# Reshaping a nanobody's loops against a CoA-binding domain

The target is a CoA-binding domain-containing protein from an unclassified member of the Elusimicrobiota, and the sequence here may be just one domain of it. The site spans several surface loops and parts of the neighbouring helices.

Target sequence: MEDIIKEFLNQKNIAIAGSFKSKEKVAYEILLKLKNKGYNVFPVNPNLKDVEGLKCYSTVKDIPLKIDAIDIVTPPVVTEKIVEDCKNKGVKYVWMQPGAESEKAIKFCNDNNIKVIHNSCLLVQNI

Starting nanobody: EVQLVESGGGLVRAGGSLRLSCAASLRTSSSYILYMGWFRQDPGKEREFVAAIGWFTGYTSYPDSVKGRFTISKDNARNAVYLQMNNLKPEDTAVYYCAVNRNIFGDLKGFDYWGQGTQVTVSS

Folding the sequences together gives this model.
Amino acid sequence: MEDIIKEFLNQKNIAIAGSFKSKEKVAYEILLKLKNKGYNVFPVNPNLKDVEGLKCYSTVKDIPLKIDAIDIVTPPVVTEKIVEDCKNKGVKYVWMQPGAESEKAIKFCNDNNIKVIHNSCLLVQNI
Amino acid sequence: EVQLVESGGGLVRAGGSLRLSCAASLRTSSSYILYMGWFRQDPGKEREFVAAIGWFTGYTSYPDSVKGRFTISKDNARNAVYLQMNNLKPEDTAVYYCAVNRNIFGDLKGFDYWGQGTQVTVSS
Repeated sequence: MEDIIKEFLNQKNIAIAGSFKSKEKVAYEILLKLKNKGYNVFPVNPNLKDVEGLKCYSTVKDIPLKIDAIDIVTPPVVTEKIVEDCKNKGVKYVWMQPGAESEKAIKFCNDNNIKVIHNSCLLVQNI
Repeated sequence: EVQLVESGGGLVRAGGSLRLSCAASLRTSSSYILYMGWFRQDPGKEREFVAAIGWFTGYTSYPDSVKGRFTISKDNARNAVYLQMNNLKPEDTAVYYCAVNRNIFGDLKGFDYWGQGTQVTVSS
């Protein structure tokens, strides 16, 4: 798990799926942490046009660049749909934050050679 | 795996103030906190939400019953949370519990690590 976390955090382009409605949201804090550390961050939420001066994409598939890593900060049933989009986009690393996990979504990633991080929080990582 | 220890409870007159403290001990380097909060309980009743703070966001939440009177704050370096209680009323008498939530959504049901509680008694 630690090796996969290091590989994830070595990616330059990172998508984040979640709610960015306000700074109280964990997804918003993750976005700020990664952006402030120099990552190219791509927010994903179908109900938002932009956040922190960044374009927000409706799905990970709409991002016009190759994306190898996504941080998922959504309810489990939404996570299940997002990992299908991740397969189609060619995402290599999926990080499901605490509370976003689904056994079905984890199995889907494993079956499709997508490396999965779960039971770990990005906010406590040293980056 | 988080251990919580409350302090600062006691007896105070109505209209007075009291400050509760809660120190968290994380058992491993991979342990984490996403929210800390305070709850209170009268004998024979359900625990009542009092205040919460996002551990990284700093965002605070309170029910109407304590609005403008109670303030939650944190010290991330000490893994501590505080509850400043002002203009206390006899109805604030309860055992006050510190709690930790490790779920990204911060739902009240996600508070699953609890301290042993500290008694607050507000006399007329």

All structures and effects on binding here are computed, not measured. Numbering runs sequentially along each chain, with no antibody scheme applied.

At the start, the binder's CDR1 lays Tyr32 against target Pro98 and Cys121. In CDR2, Phe56 meets target Glu29, Leu123 and Val124, while Thr57 and Tyr59 lie by target Glu24. CDR3 brings Ile104 and Phe105 to the target loops around Val73 and Pro98. Each round modifies the parent, meaning the best design so far, and every change is in the binder.

## Round 1: R102I and I104L

In CDR3, Arg102 only grazes target Pro98. Ile104 nestles among target Val26, Val73, Gln97 and Pro98, making a backbone-to-backbone hydrogen bond with that proline. With the parent as the baseline, the pair sharply lowers predicted affinity.

No reliable pose emerges. Leucine branches farther from the backbone than isoleucine and may fit poorly, but the two changes cannot be separated.

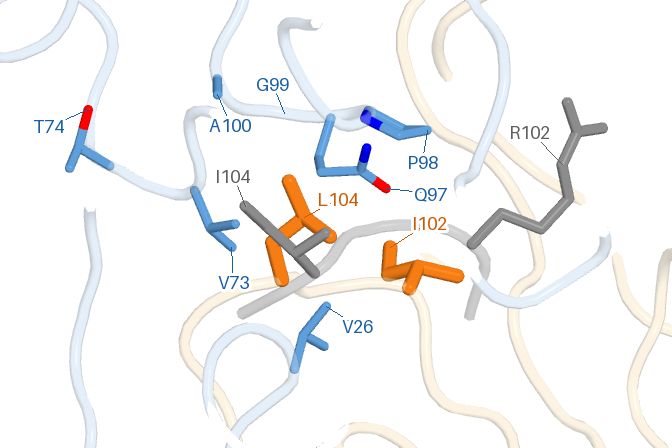
I104L and R102I near target Val26, Val73 and Pro98, with old side chains gray, new ones orange and target residues blue. The close-ups each come from a single predicted structure, whose polar contacts are dashed; the text follows the consensus of the predictions, so the two can differ.

## Round 2: R102Q, I104V and D112G

The same two positions beside target Pro98 change, along with CDR3's Asp112, which has no stable contact. This variant is predicted to engage the target more strongly and becomes the parent.

Val104 keeps the hydrogen bond and its neighbours except target Gln97. Gln102 still grazes the proline, and Gly112 stays clear. Binder Leu34 gains target Cys121, while Phe105 gains target Val73 and Gly99. Perhaps the smaller valine lets the loop settle closer, though any of the changes could contribute.

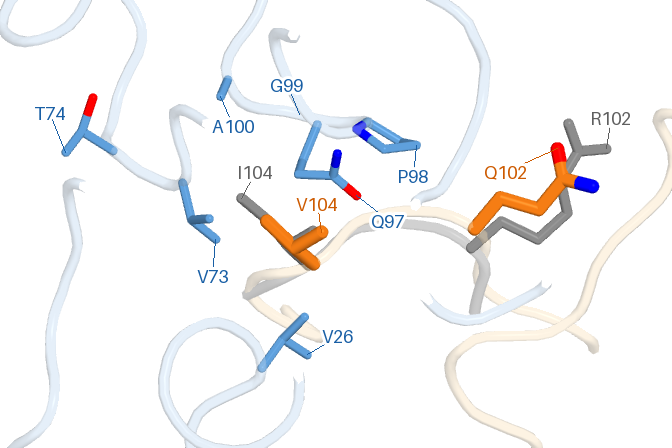
I104V and R102Q beside target Val26, Val73, Gln97 and Pro98.

## Round 3: Y32V and F105T

Binder Tyr32 now covers target Pro98, Cys121 and Val124, and Phe105 lies across target Val73, Thr74, Pro75 and Gly99. The computed result is a large regression from the parent.

The variant cannot be placed with confidence. Short, branched side chains probably cannot cover the surface that the two rings did.

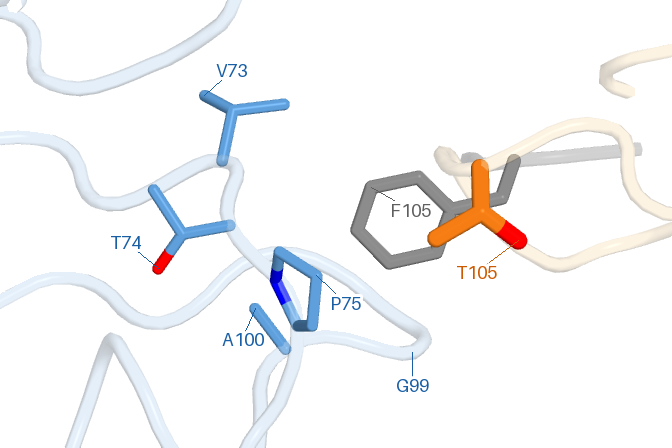
F105T beside target Val73, Thr74, Pro75 and Gly99.

## Round 4: Y32F and L108K

Tyr32, against target Pro98, Cys121 and Val124, loses its hydroxyl, while CDR3's Leu108, outside the interface, becomes lysine. With both applied, modelled binding strengthens, and this becomes the parent.

Phe32 keeps the same partners, Lys108 finds none, and binder Val104 picks up target Gln97. A plain phenyl ring may better suit this nonpolar patch, although the lysine's share is unknown.

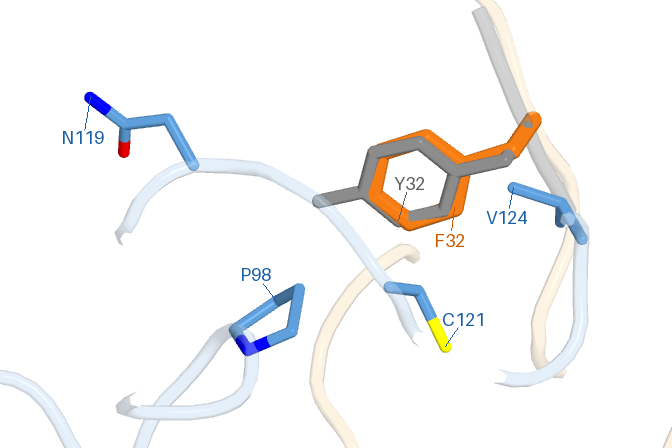
Y32F beside target Pro98, Asn119, Cys121 and Val124.

## Round 5: S30N, G58E and G110T

Ser30, Gly58 and Gly110 sit one in each CDR, none in steady contact with the target. Relative to the parent, the changes lower predicted affinity.

The new residues make no lasting contacts either, so the interface offers no explanation. Replacing a glycine may restrict a loop's shape.

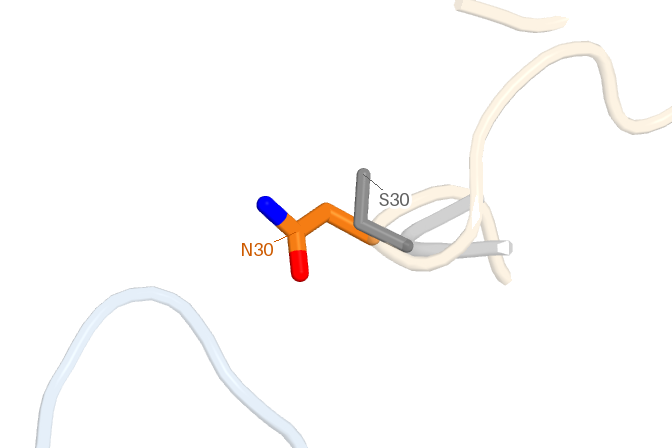
S30N, with no target residue close enough to draw.

## Round 6: D107S and G110T

Neither Asp107 nor Gly110 in CDR3 holds on to the target. The variant is predicted to engage about as strongly as the parent, which is retained.

Both replacements also stay off the target. G110T now looks a less likely cause of the previous loss.

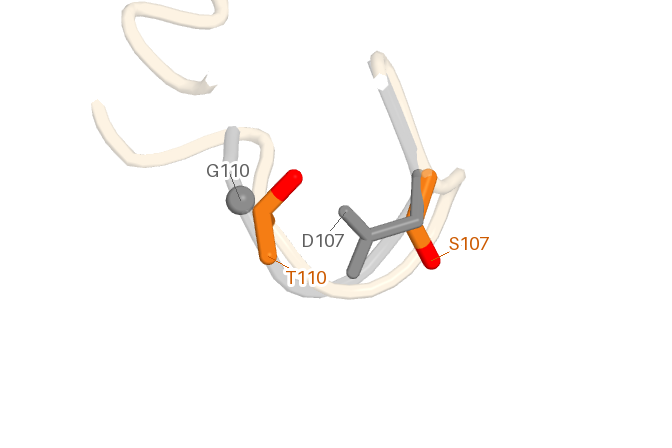
D107S and G110T, with no target residue within drawing range.

## Round 7: Y59H, Q102K and N103L

Binder Tyr59 leans on target Glu24 and hydrogen-bonds to it. Gln102 and Asn103 brush target Pro98, with Asn103 also skimming target Gly99. The prediction is a severe step back from the parent.

There is no dependable pose to inspect. The shorter histidine may miss the glutamate, or the other changes may disturb CDR3.

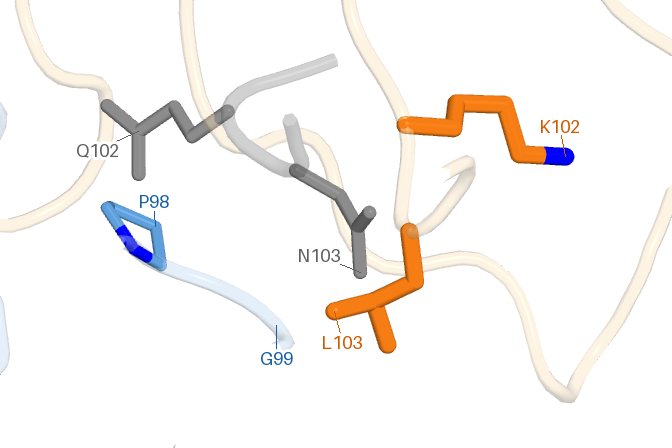
N103L and Q102K near target Pro98 and Gly99.

## Round 8: F56D, T57S and N103S

Binder Phe56 rests on target Leu123 and Val124, Thr57 meets target Glu24 and Glu29, and Asn103 skims target Pro98 and Gly99. With these changes, binding is expected to weaken greatly.

No convincing complex forms. F56D is the chemical suspect, since it would put a carboxylate on a hydrophobic patch near acidic residues.

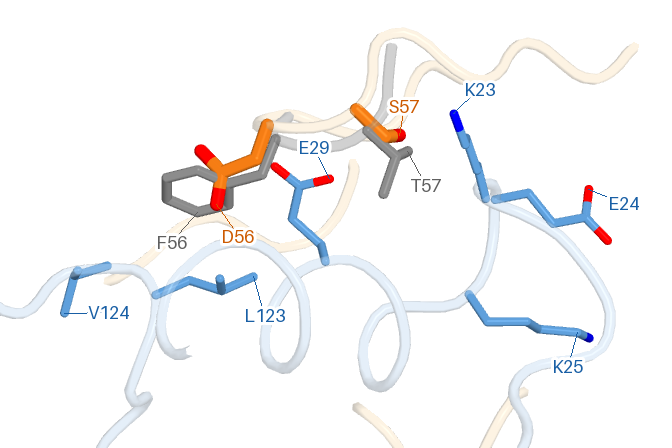
F56D and T57S laid onto the parent's pose, near target Glu24, Glu29, Leu123 and Val124.

## Round 9: S30N and N101S

Ser30 in CDR1 and Asn101 in CDR3 have no regular target partners. Changing them keeps predicted affinity near baseline, and the parent stays.

Neither replacement gains a contact. With S30N and G110T each tolerated in other company, suspicion for round 5 falls on G58E.

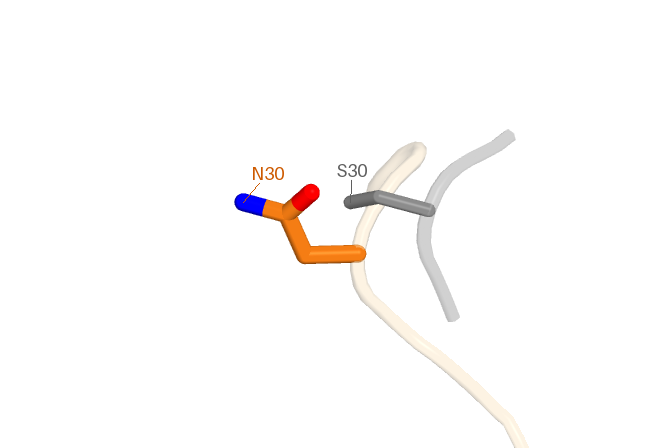
S30N, with no target residue near enough to show.

## Round 10: F32Y and L34F

In CDR1, Phe32 covers target Pro98, Cys121 and Val124, and Leu34 shares that cysteine. This variant is predicted to engage far less strongly than the parent.

Tyr32 adds target Ser120, Phe34 adds target Val26 and Pro98, and binder Phe56 reaches target Cys121. However, binder Val104 loses its packing against target Gln97 and Pro98. Since tyrosine at 32 served in earlier parents, the bulkier Phe34 may be crowding CDR3 out. Added contacts can come at the expense of more useful ones.

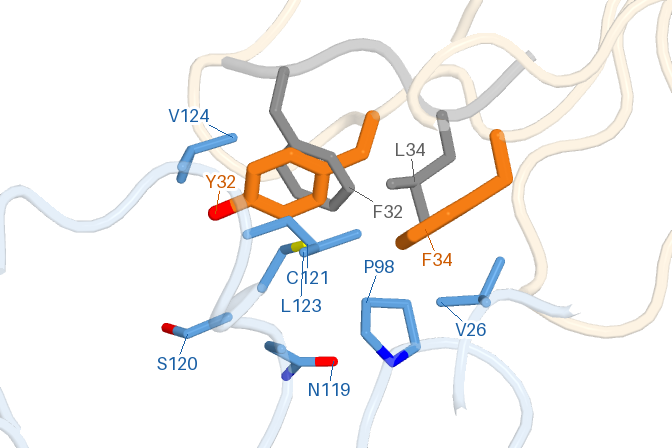
F32Y and L34F among target Val26, Pro98, Ser120, Cys121 and Val124.

## Round 11: G106P and D107S

Gly106 and Asp107 follow Phe105 in CDR3 and make no sustained target contact. The pair is computed to be a regression from the parent.

The new residues stay clear too, but binder Val104 loses target Gln97 and Phe105 loses target Val73. D107S was tolerated in round 6, so the rigid proline probably shifts its neighbours.

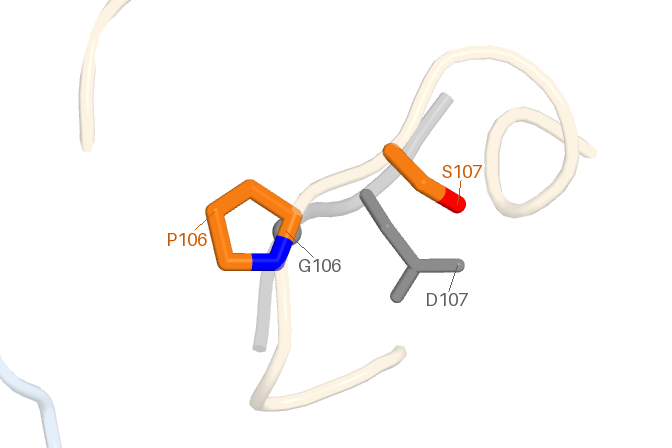
G106P and D107S, with no target residue close enough to appear.

## Round 12: F56Y, N103K and F105L

Binder Phe56 sits on target Leu123 and Val124, Asn103 brushes target Pro98 and Gly99, and Phe105 spans target Val73 to Pro75 plus Gly99. When all three change, modelled binding weakens drastically.

Tyr56 trades target Val124 for Glu29, Lys103 settles against target Gly99, and Leu105 retains only target Pro75. That shrunken footprint is a plausible cause, although the new hydroxyl and charge may also matter.

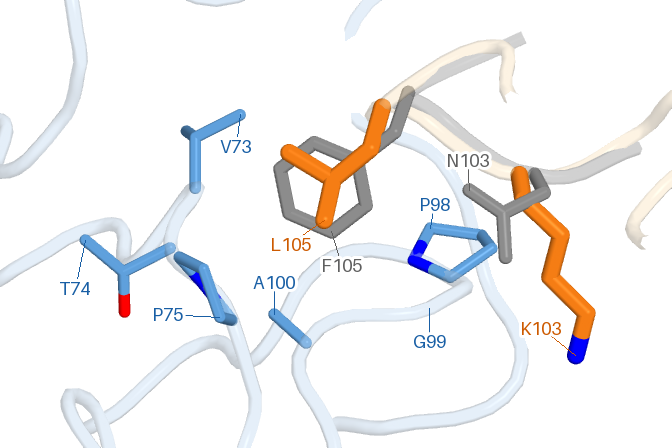
F105L and N103K near target Val73, Pro75, Pro98 and Gly99.

## Round 13: T57S, Q102R and N103S

Binder Thr57 contacts target Glu24 and Glu29, while Gln102 and Asn103 lie at the fringe of target Pro98. Predicted affinity stays about level with the parent, which is kept.

Ser57 exchanges its packing for a backbone hydrogen bond to target Glu29, and the other two remain peripheral. This tolerance points to F56D in round 8, and suggests that R102Q contributed little in round 2.

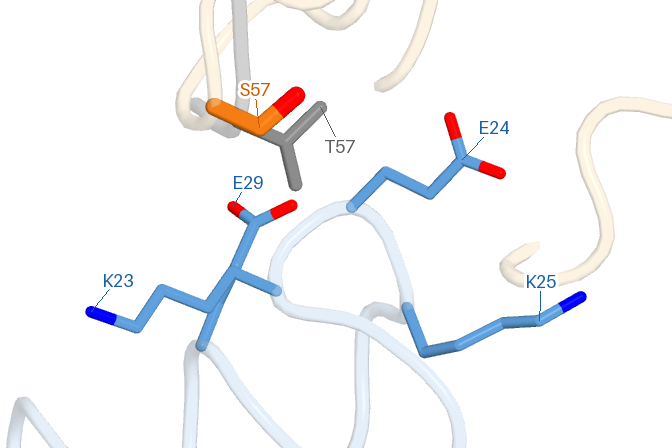
T57S beside target Lys23, Glu24, Lys25 and Glu29.

## Round 14: Y59S and N103P

Binder Tyr59 supplies a hydrogen bond to target Glu24, and Asn103 lightly touches target Pro98 and Gly99. The variant is predicted to bind much more weakly than the parent.

Its placement is uncertain. Serine probably cannot reach the glutamate, and proline could distort the backbone just before binder Val104.

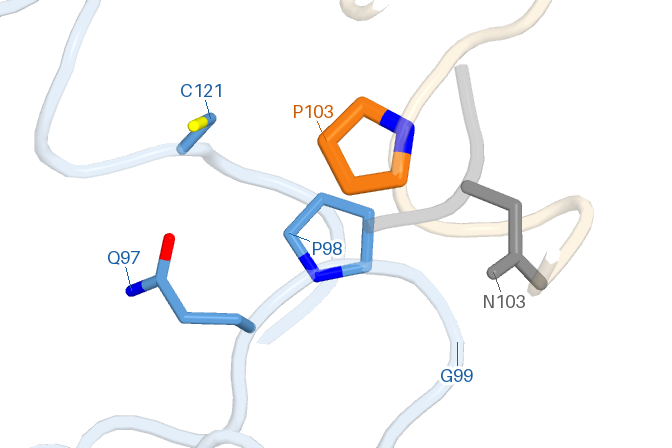
N103P laid onto the parent's pose, near target Gln97, Pro98, Gly99 and Cys121.

## Round 15: F32V, L34K and F105L

Binder Phe32 and Leu34 meet at target Cys121, while Phe105 covers the target's Val73 to Pro75 stretch. The computed outcome is a major regression from the parent.

No trustworthy pose results. Removing two rings while bringing a charge to a nonpolar patch probably undermines both CDR1 and CDR3.

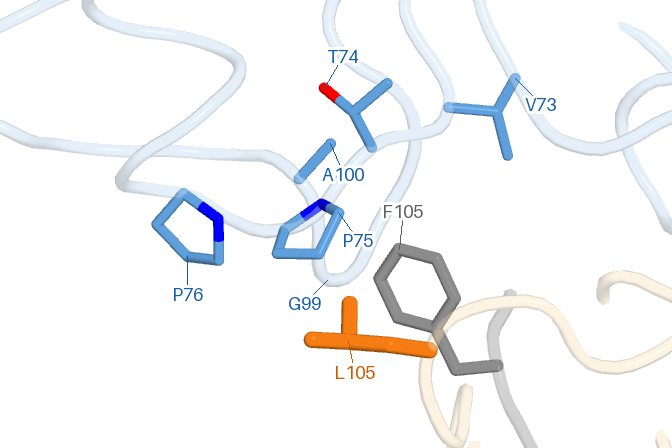
F105L near target Val73, Thr74, Pro75 and Gly99.

## Round 16: F32Y, Y59E and F105P

Phe32 faces the target's Cys121 patch, Tyr59 its Glu24, and Phe105 its Pro75 loop. With these replacements, binding is expected to fall steeply.

The binding mode is unresolved. Glu59 could repel target Glu24, and proline at 105 both removes a ring and constrains the backbone.

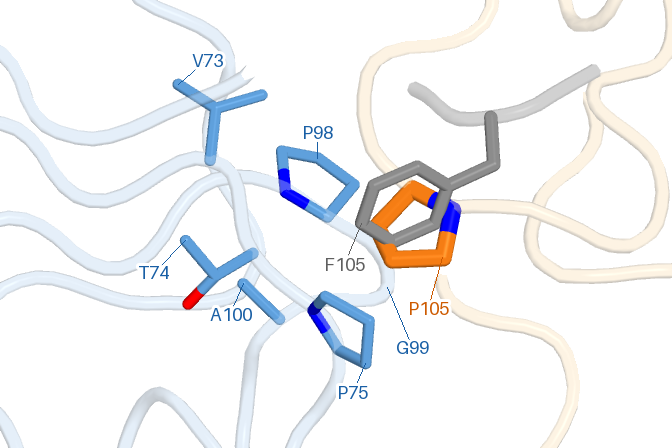
F105P near target Val73, Thr74, Pro75 and Pro98.

## Round 17: F56I and Q102I

Binder Phe56 lies against target Leu123 and Val124, and Gln102 just reaches target Pro98. Compared with the parent, the pair greatly lowers predicted affinity.

No clear pose is found. Position 56 may need a flat ring as well as hydrophobicity, but Ile102 also featured in round 1's loss, so either change could be responsible.

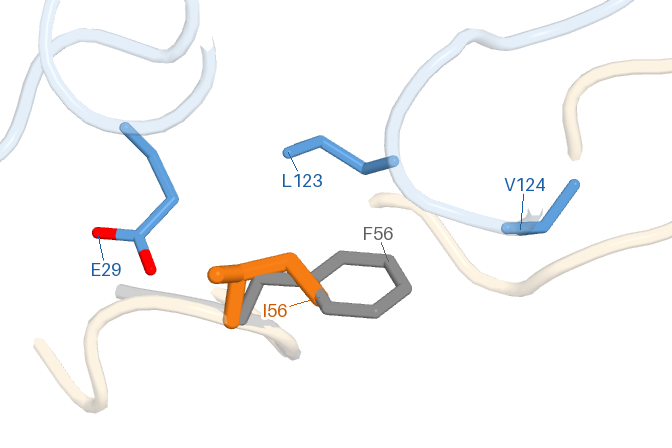
F56I laid onto the parent's pose, beside target Glu29, Leu123 and Val124.

## Round 18: Y35F and V104I

CDR1's Tyr35 touches target Val26, and binder Val104 sits among target Val26, Val73, Gln97 and Pro98. The variant is predicted to engage less strongly than the parent.

Both new residues keep those contacts, and the backbone hydrogen bond survives, but binder Phe105 loses target Val73 and Gly99. It gained exactly these when valine arrived in round 2, suggesting that isoleucine's extra carbon displaces the neighbouring ring. An effect of Y35F cannot be excluded.

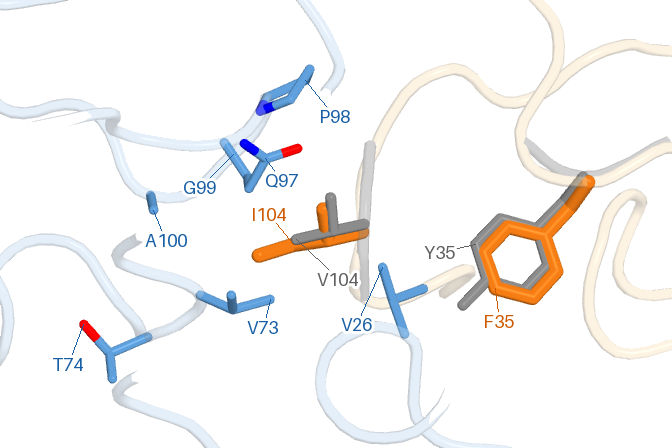
V104I and Y35F near target Val26, Val73, Gln97 and Pro98.

## The design carrying Y32F, R102Q, I104V, L108K and D112G

The best design overall is the one made in round 4. It is predicted to bind far better than the starting nanobody, and its interface is modelled with confidence.

Final sequence: EVQLVESGGGLVRAGGSLRLSCAASLRTSSSFILYMGWFRQDPGKEREFVAAIGWFTGYTSYPDSVKGRFTISKDNARNAVYLQMNNLKPEDTAVYYCAVNQNVFGDKKGFGYWGQGTQVTVSS

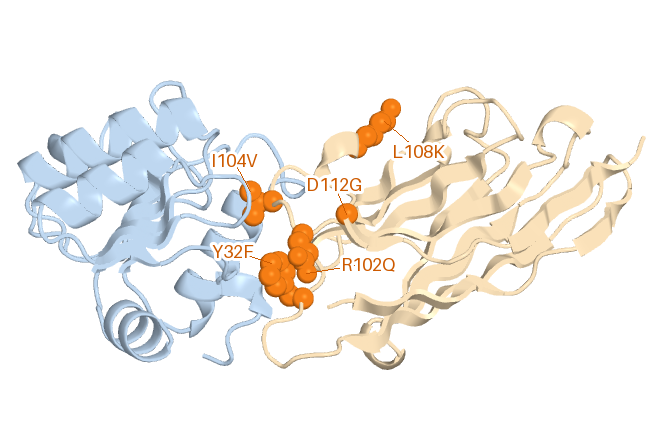
The whole final complex, with the target pale blue, the binder pale orange and side chains that differ from the start as orange spheres.

## What this target wants from a binder

The predictions favor a closely fitted hydrophobic centre with a polar edge. Because the changes always came in groups, the preference at each position is an inference.

In CDR3, they favor a compact valine at 104, hydrogen-bonded through its backbone to target Pro98, followed by phenylalanine at 105 across target Val73 to Pro75 and Gly99. In CDR1, they favor an aromatic ring at 32, probably best as phenylalanine, with leucine at 34 beside target Cys121 and Tyr35 on target Val26. In CDR2, they favor Phe56 over target Leu123 and Val124, and Tyr59 hydrogen-bonded to target Glu24.

Binder positions 30, 57, 101 to 103, 107 and 110 appear to accept certain polar substitutions without gain. The predictions argue against removing the rings at 32, 56, 59 or 105, adding bulk at 34 or 104, and placing charge on the nonpolar patches or acids in CDR2. They also discourage isoleucine at 102 and proline at 103, 105 or 106, in the stretch of loop that positions Val104 and Phe105 against the target.